Nanobody variants against a DUF5405 domain-containing protein

The surface this nanobody covers on its target, a DUF5405 domain-containing protein, spans a helical face, a strand near the N-terminus and neighbouring loops rich in charged residues. All structures and binding effects described here are computer predictions, not measurements.

Target sequence: MLNMKVLDYRITSDSSQVIVNKARRNQDGEISTLIDKEGNKKESQSLVGYYGNLSKALVAIQRDYVLSEGVMVETIKDYKETLETITTTLENELDLKEDFK

Starting nanobody: QGQLVESGGGLVQPGGSLRLSCADAGDNFGIFPMAWYRQAPGKERELVARIGTPSSIDYADFVKGRFTISRDNAKSTLYLQMNSLKPEDTAMYYCARESLVEYTVSYWGQGTRVTVSA

Here is the predicted structure of the unmutated complex.
């Protein structure tokens, strides 16, 4: 059962799928929180998607991060190199050599 | 560590301000989270602030509203603007470059000392 944080992304799993949520942030840039029924403070999250495996979830995270965050890319070559760097970094940090593309 | 170099620490009076800088000689500065931690004598090192993108910033509760973290990716430099300093802020301040997964610290700077006293 997966339970990992990658940047603002939260990767979990059930018996069938890998689930990616993203922590919501308020206008101050801080993580938005909710109080559950038991009084515990929890992150407010939005669903990114469901994926058949971790590799597909990570690709979705990488694309969302580079396109929607402040990663500075000026050329198609810079964009490609940035994606390759993030991919290699995630592969090394997660030790997922055989499954990651 | 040889890849992060902090500067800007010093002695200041309560209510004063300091600006800390951290230069990262490592590659790919702009894609990694960066953070400031601090450690007072006899205490554990604790997170002060973390920045991913300009819109993705985490502050510890004790510094909220007084400190501002920022980064300049073109200069590979991380900053911490510290205002309204209190004696309780006295500590060694460490720059950290964090992993993409779980914000594990990949490497630390050597630290810069901040002393707040009358």
């Amino acid at each position: 059962m997966l339970n990992m944080k990658v940047l603002d992304y939260r990767i979990t799993s059930d018996s069938s799928q890998v689930i990616v949520n993203k922590a919501r942030r308020n206008q101050d840039g801080e993580i938005s929180t909710l109080i559950d029924k038991e009084g515990n403070k929890k992150e407010s999250q939005s669903l990114v998607g469901y994926y058949g495996n971790l590799s597909k979830a990570l690709v979705a995270i990488q694309r969302d991060y580079v396109l929607s965050e402040g990663v500075m890319v000026e050329t198609i070559k810079d964009y490609k190199e940035t994606l390759e760097t993030i991919t290699t970094t995630l592969e090394n940090e997660l030790d997922l050599k055989e499954d990651f593309k | 560590q040889g890849q992060l170099v902090e500067s800007g620490g010093g002695l200041v009076q309560p209510g004063g301000s300091l600006r800390l800088s951290c230069a990262d000689a490592g590659d790919n500065f702009g894609i990694f989270p960066m953070a400031w931690y601090r450690q007072a004598p006899g205490k554990e090192r604790e997170l002060v602030a973390r920045i991913g993108t300009p819109s993705s910033i985490d502050y510890a509760d004790f510094v909220k509203g007084r400190f501002t973290i920022s980064r300049d990716n073109a200069k590979s430099t991380l900053y911490l603007q510290m205002n309204s300093l209190k004696p309780e802020d006295t500590a060694m301040y460490y720059c950290a470059r964090e992993s993409l997964v779980e914000y594990t610290v990949s490497y630390w700077g050597q630290g810069t000392r901040v002393t707040v006293s009358a």

Numbering is sequential along each chain, with no antibody scheme applied. Every change is made to the binder, and each variant is built on and compared with the best design so far, the incumbent.

Binder Asp58, in CDR2, forms a salt bridge with target Arg25. Does predicted binding survive D58Y intact?

Result: No, it weakens sharply, and no reliable complex is predicted. Tyrosine is bulky and neutral, so it probably cannot replace a carboxylate beside the arginine.

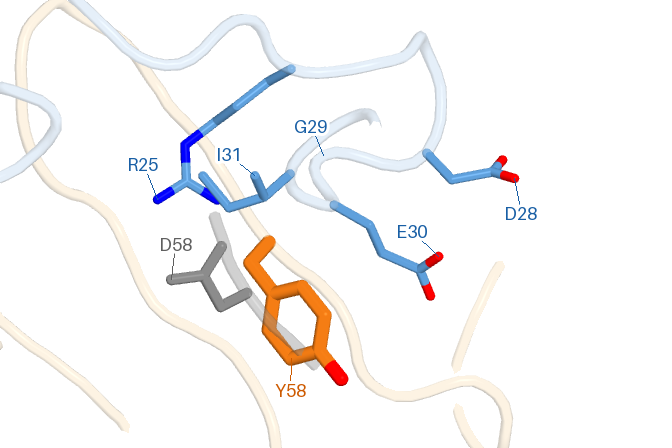
D58Y near target Arg25 and Glu30, with the old side chain gray, the new one orange and target residues blue. Only one of the repeated predictions is pictured each time, with dashes for its possible hydrogen bonds; only those that persist from model to model count as bonds in the text.

Binder Ile57 in CDR2 hydrogen-bonds through its backbone to target Arg25 and Gly29, while Val101 in CDR3 rests against target Glu93 and Leu94. What happens to binding if we go with I57L+V101L?

Result: Predicted binding gets weaker, and the binder's placement becomes uncertain. Both changes remove branching at the beta carbon, which may help shape these loops, but neither can be blamed alone.

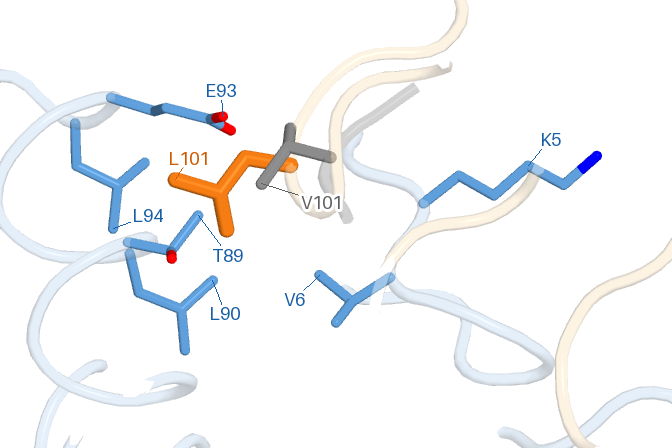
V101L amid target Lys5, Leu90, Glu93 and Leu94.

Binder Gly30, in CDR1, makes no lasting contact with the target. Any binding penalty from G30R?

Result: None; it's a predicted bonus, and G30R is carried forward. Arg30 forms a salt bridge with target Asp78 and hydrogen bonds to target Thr82 and the Val71 backbone. A long, positive side chain apparently reaches partners that glycine leaves unused.

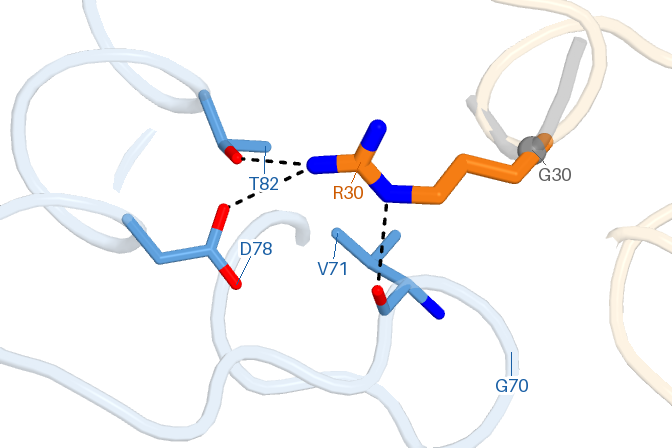
G30R with target Val71, Asp78 and Thr82.

Binder Tyr103, in CDR3, lies against target Leu7 and hydrogen-bonds to its backbone. Answer with up, down, or flat: how does Y103F affect predicted binding?

Result: Flat, so the incumbent stays. Phe103 loses the hydrogen bond but still touches Leu7, suggesting that the hydroxyl adds little here.

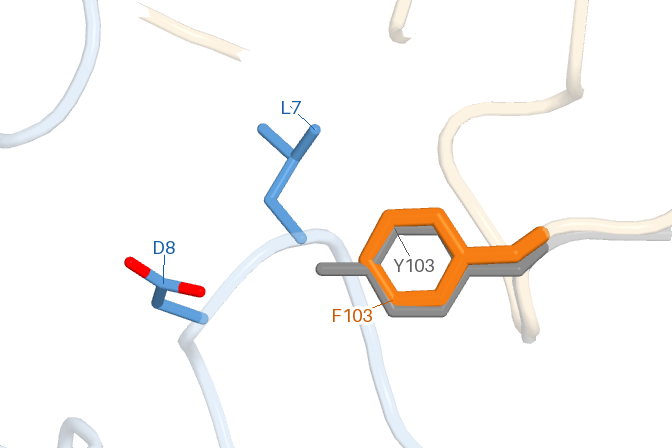
Y103F beside target Leu7 and Asp8.

Binder Glu102, in CDR3, pairs backbone to backbone with Lys5 on the target's strand and touches target Lys97. What's the likely effect of E102R?

Result: Likely a large loss in binding, with no dependable pose predicted. A positive side chain may be repelled by the two lysines.

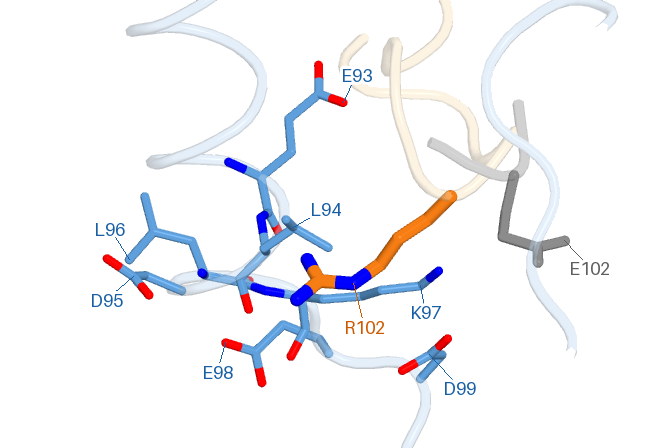
E102R, overlaid on the incumbent's pose, near target Glu93, Leu94 and Lys97.

E102D shortens the same binder glutamate, next to target Lys5 and Lys97, by one carbon. Does predicted binding survive it intact?

Result: No, it weakens greatly, and the complex cannot be modelled with confidence. Negative charge alone is evidently not enough; aspartate may be too short or less suited to strand-like pairing.

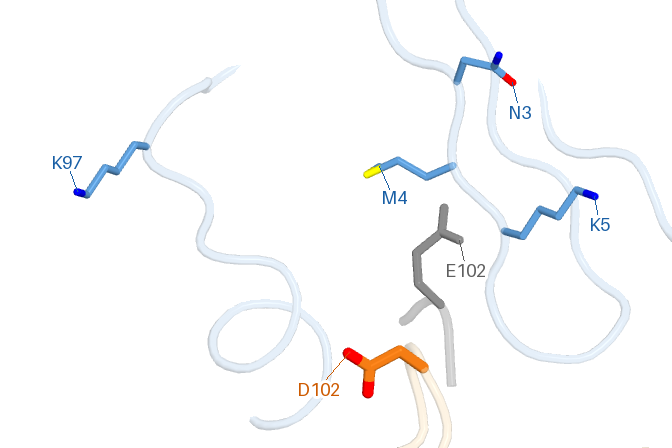
E102D with target Met4, Lys5 and Lys97.

Binder Ser55, in CDR2, only grazes target Arg25, Gly29 and Glu69. What happens to binding with S55L?

Result: Predicted binding gets weaker. Leu55 settles against Glu69, but a hydrocarbon beside a carboxylate probably displaces water without offering much in return.

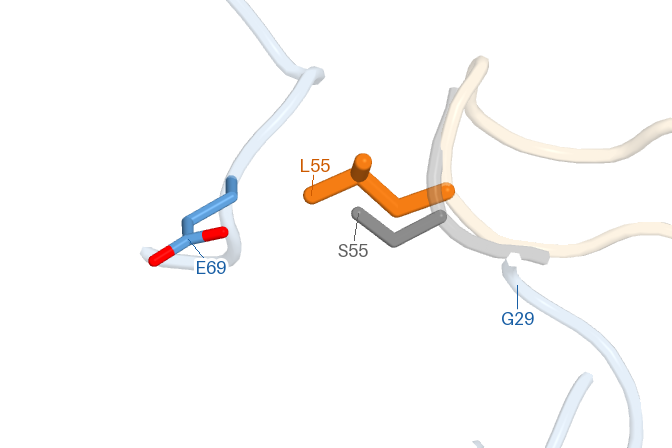
S55L near target Gly29 and Glu69.

Binder Phe32, in CDR1, leans on Thr89 in a target helix. Any binding penalty from F32Y?

Result: Yes, a predicted penalty. Tyr32 keeps the contact and adds a hydrogen bond to Thr89, while binder Glu102 loses touch with target Lys97. These contacts do not clearly explain the loss.

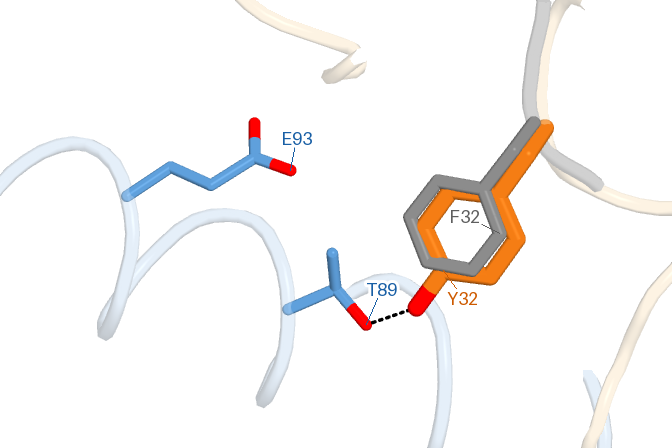
F32Y beside target Thr89 and Glu93.

Binder Leu100, in CDR3, nestles among target Leu7, Thr89, Leu90 and Glu93, and its backbone hydrogen-bonds to Leu7 and Glu93. Up, down, or flat: how does L100R affect predicted binding?

Result: Down, by a long way, with no trustworthy pose. Burying a charge in this largely hydrophobic pocket is probably too costly.

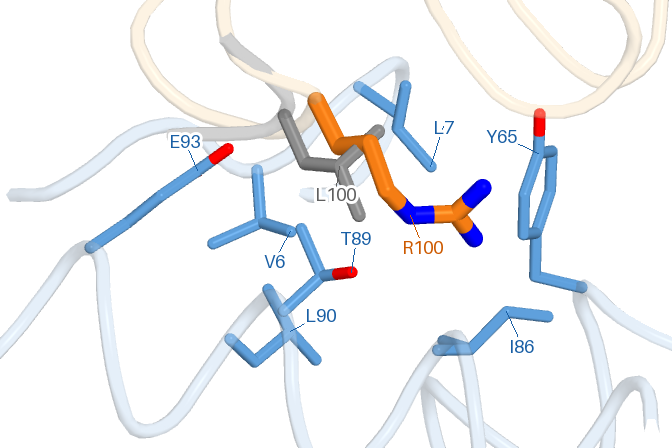
L100R, overlaid on the incumbent's pose, among target Leu7, Ile86, Thr89 and Leu90.

Binder Thr53 in CDR2 touches target Gly70, and binder Val101 touches target Glu93, Leu94 and Lys97. What's the likely effect of T53V+V101A?

Result: A predicted loss in binding. Val53 adds contact with target Tyr65, but Ala101 retains only its packing against Leu94 and its backbone bond to Glu93. Thinner helix coverage may be responsible, though the two changes are not separated.

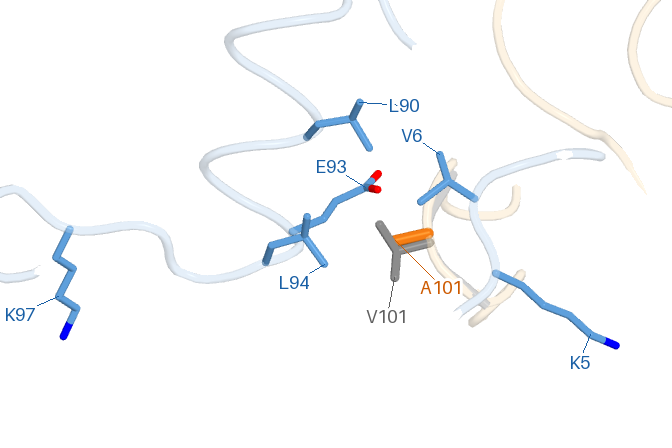
V101A with target Glu93, Leu94 and Lys97.

L100F puts a ring in place of the binder leucine lying between target Leu7, Thr89, Leu90 and Glu93. Does predicted binding survive it intact?

Result: Yes, and it improves, so L100F joins G30R in the incumbent. Phe100 keeps both backbone hydrogen bonds and reaches target Ile86. The larger, flat side chain probably fills the pocket better, even though neighbouring binder residues lose contact with target Lys97.

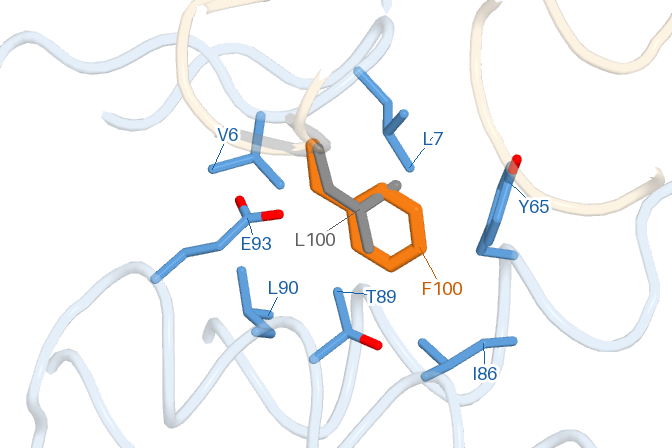
L100F among target Leu7, Ile86, Thr89 and Leu90.

In CDR2, binder Gly52 has no stable target contact, and binder Ile57 bonds through its backbone to target Arg25 and Gly29. What happens to binding if we go with G52L+I57V?

Result: It is predicted to improve, and both changes are kept. Leu52 meets target Leu7 and Tyr65, while Val57 keeps the backbone bonds and nudges against Gly29. Binder Tyr103 switches its hydrogen bond to target Asp8. Filling a hydrophobic gap is a plausible reason, although this variant alone cannot divide the credit.

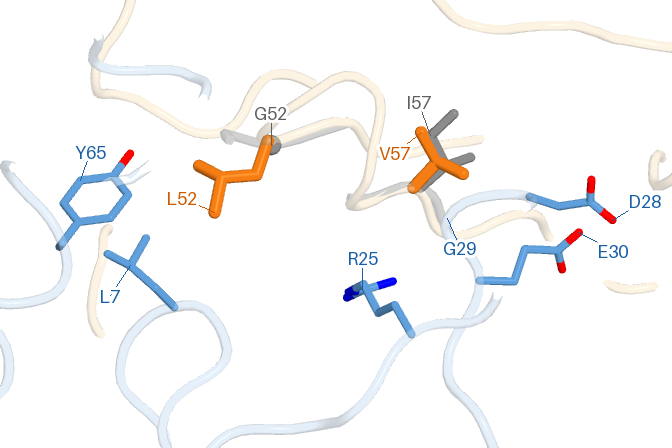
G52L+I57V with target Leu7, Arg25, Gly29 and Tyr65.

Binder Asn28 in CDR1 touches target Thr85, and binder Phe100 now contacts target Leu7, Ile86 and Thr89. Any binding penalty from N28F+F100V?

Result: Yes, a large predicted penalty. Phe28 adds contact with target Glu81, Val100 trades Thr89 for target Leu90, and binder Arg30 loses its salt bridge. Valine may underfill the pocket, but N28F could also contribute.

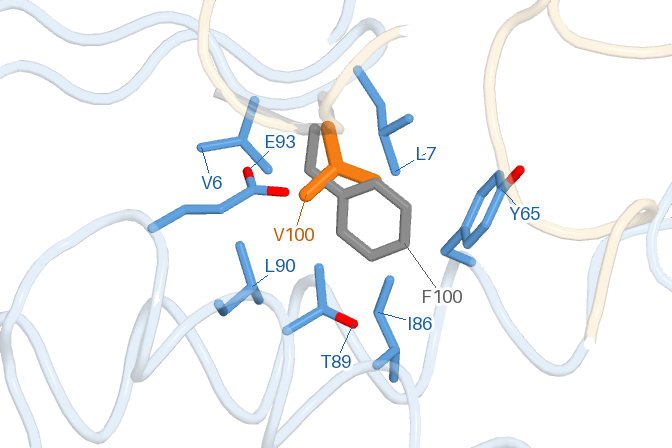
F100V among target Leu7, Ile86, Thr89 and Leu90.

Binder Glu102 still lies along target Lys5 and hydrogen-bonds to its backbone. What's the likely effect of E102Y?

Result: Likely no real change in predicted binding, and the incumbent stays. Tyr102 preserves the backbone pairing and packing with Lys5 and bonds to the backbone of target Asn3. This suggests that the pairing matters more than a negative charge.

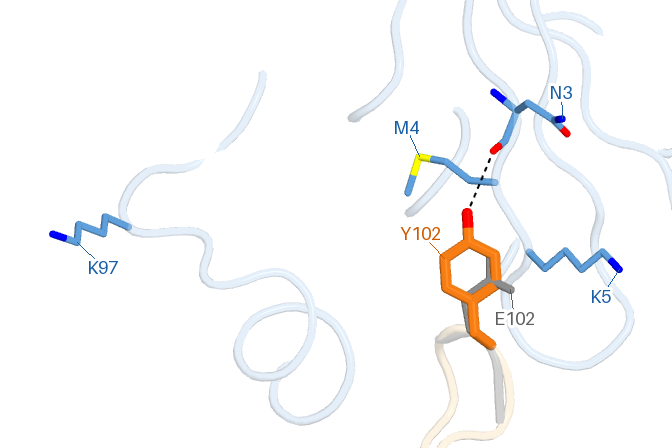
E102Y beside target Asn3, Met4 and Lys5.

Binder Val57 touches target Gly29 and makes backbone bonds to it and to target Arg25. Up, down, or flat: how does the reversal V57I affect predicted binding?

Result: Flat, and Val57 is retained. Isoleucine keeps both bonds and gives up only the packing against Gly29. Since either residue serves, the gain from G52L+I57V most likely comes from Leu52.

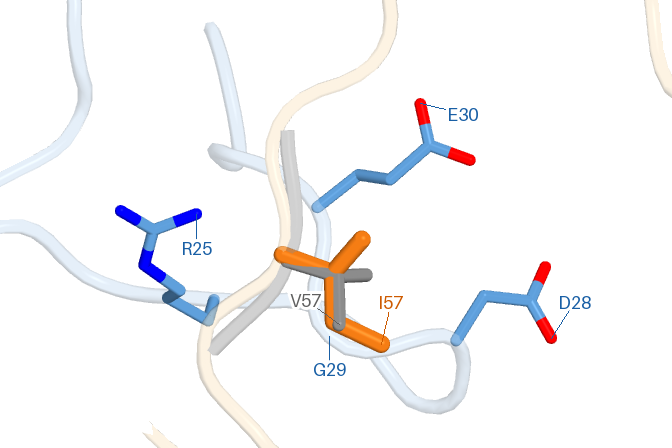
V57I near target Arg25, Asp28 and Gly29.

Binder Arg30 engages target Asp78, Thr82 and the Val71 backbone. Does predicted binding survive R30K intact?

Result: Yes, intact, though with no gain, so Arg30 stays. Lys30 keeps the salt bridge and bonds to the backbones of target Val71 and Met72, giving up Thr82. A positive charge on a long side chain seems to be what counts.

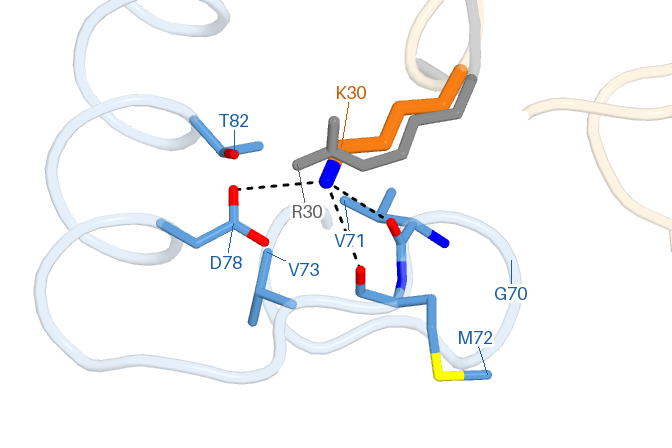
R30K with target Val71, Met72, Asp78 and Thr82.

The ring of binder Phe100 sits against target Leu7, Ile86 and Thr89. What happens to binding with F100Y?

Result: Nothing really; the prediction is roughly unchanged, and Phe100 remains. Tyr100 makes the same contacts, so the pocket appears to accept a hydroxyl without rewarding it.

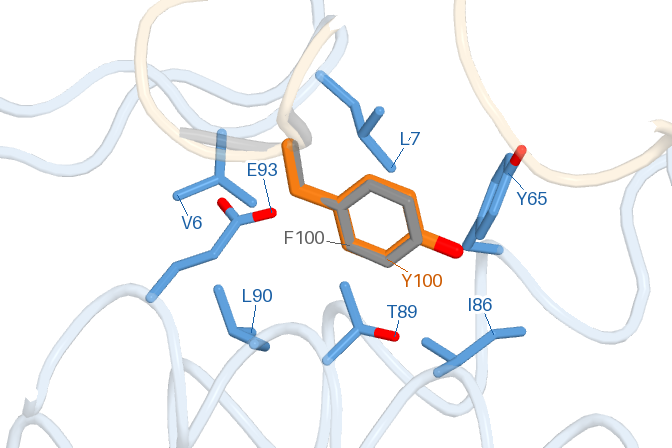
F100Y among target Leu7, Tyr65, Ile86 and Thr89.

Binder Glu102 pairs with target Lys5, while binder Tyr103 touches target Leu7 and hydrogen-bonds to target Asp8. Any binding penalty from E102K+Y103R?

Result: Yes, a heavy predicted penalty. Lys102 ends up near target Arg10 and Arg25, and Arg103 finds no consistent partner. Charge repulsion and the loss of ring packing may both contribute.

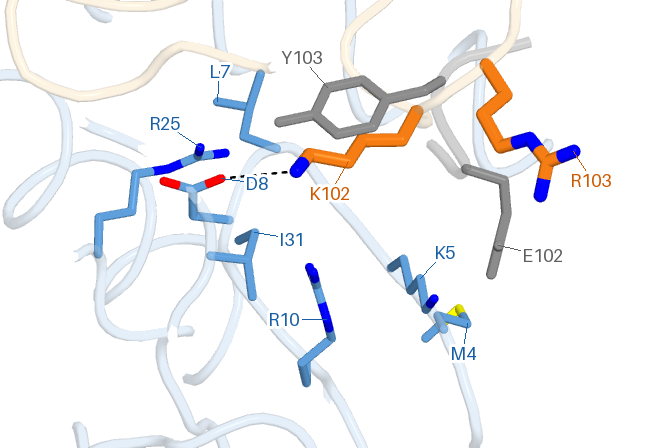
E102K+Y103R with target Lys5, Leu7, Arg10 and Arg25.

F100I replaces the binder ring that contacts target Leu7, Ile86 and Thr89 with a branched chain. Is predicted binding up, down, or flat?

Result: Down, steeply. Ile100 touches target Val6, Leu7, Thr89 and Leu90 but loses Ile86 and the backbone bond to target Glu93. Binder Arg30 and Ile31 also lose contacts with target Val71, as does binder Leu52 with target Tyr65. A beta-branched residue here may seat the whole nanobody less well.

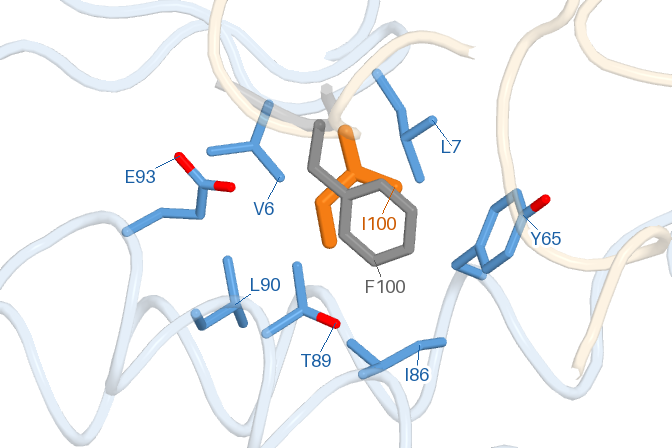
F100I among target Val6, Leu7, Ile86 and Leu90.

The best design overall carries G30R+G52L+I57V+L100F and is predicted to bind far better than the start.

Final nanobody: QGQLVESGGGLVQPGGSLRLSCADAGDNFRIFPMAWYRQAPGKERELVARILTPSSVDYADFVKGRFTISRDNAKSTLYLQMNSLKPEDTAMYYCARESFVEYTVSYWGQGTRVTVSA

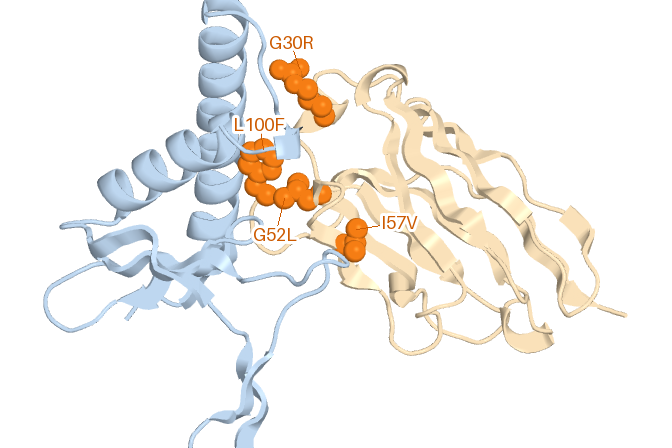
The whole final complex, with the target pale blue, the binder pale orange and the side chains that differ from the start as orange spheres.

Against this target, the predictions favor an aromatic residue, phenylalanine or tyrosine, at binder position 100, between target Leu7 and the helix bearing Ile86 and Thr89. They also favor leucine at binder position 52, covering target Leu7 and Tyr65, and arginine or lysine at binder position 30, reaching target Asp78.

Around these anchors, they favor keeping binder Asp58 opposite target Arg25 and preserving the backbone bonds made by binder positions 57 and 100 to 102. In the binder, valine or isoleucine serves at 57, glutamate or tyrosine at 102, and tyrosine or phenylalanine at 103. Val101 is a sensible residue to keep, although it is only ever changed alongside another.

The binder residues that the predictions argue against are arginine or isoleucine at 100, arginine or aspartate at 102, tyrosine at 32 or 58, and leucine at 55. Valine at 100, lysine at 102 and arginine at 103 are suspect too, on the evidence of paired changes.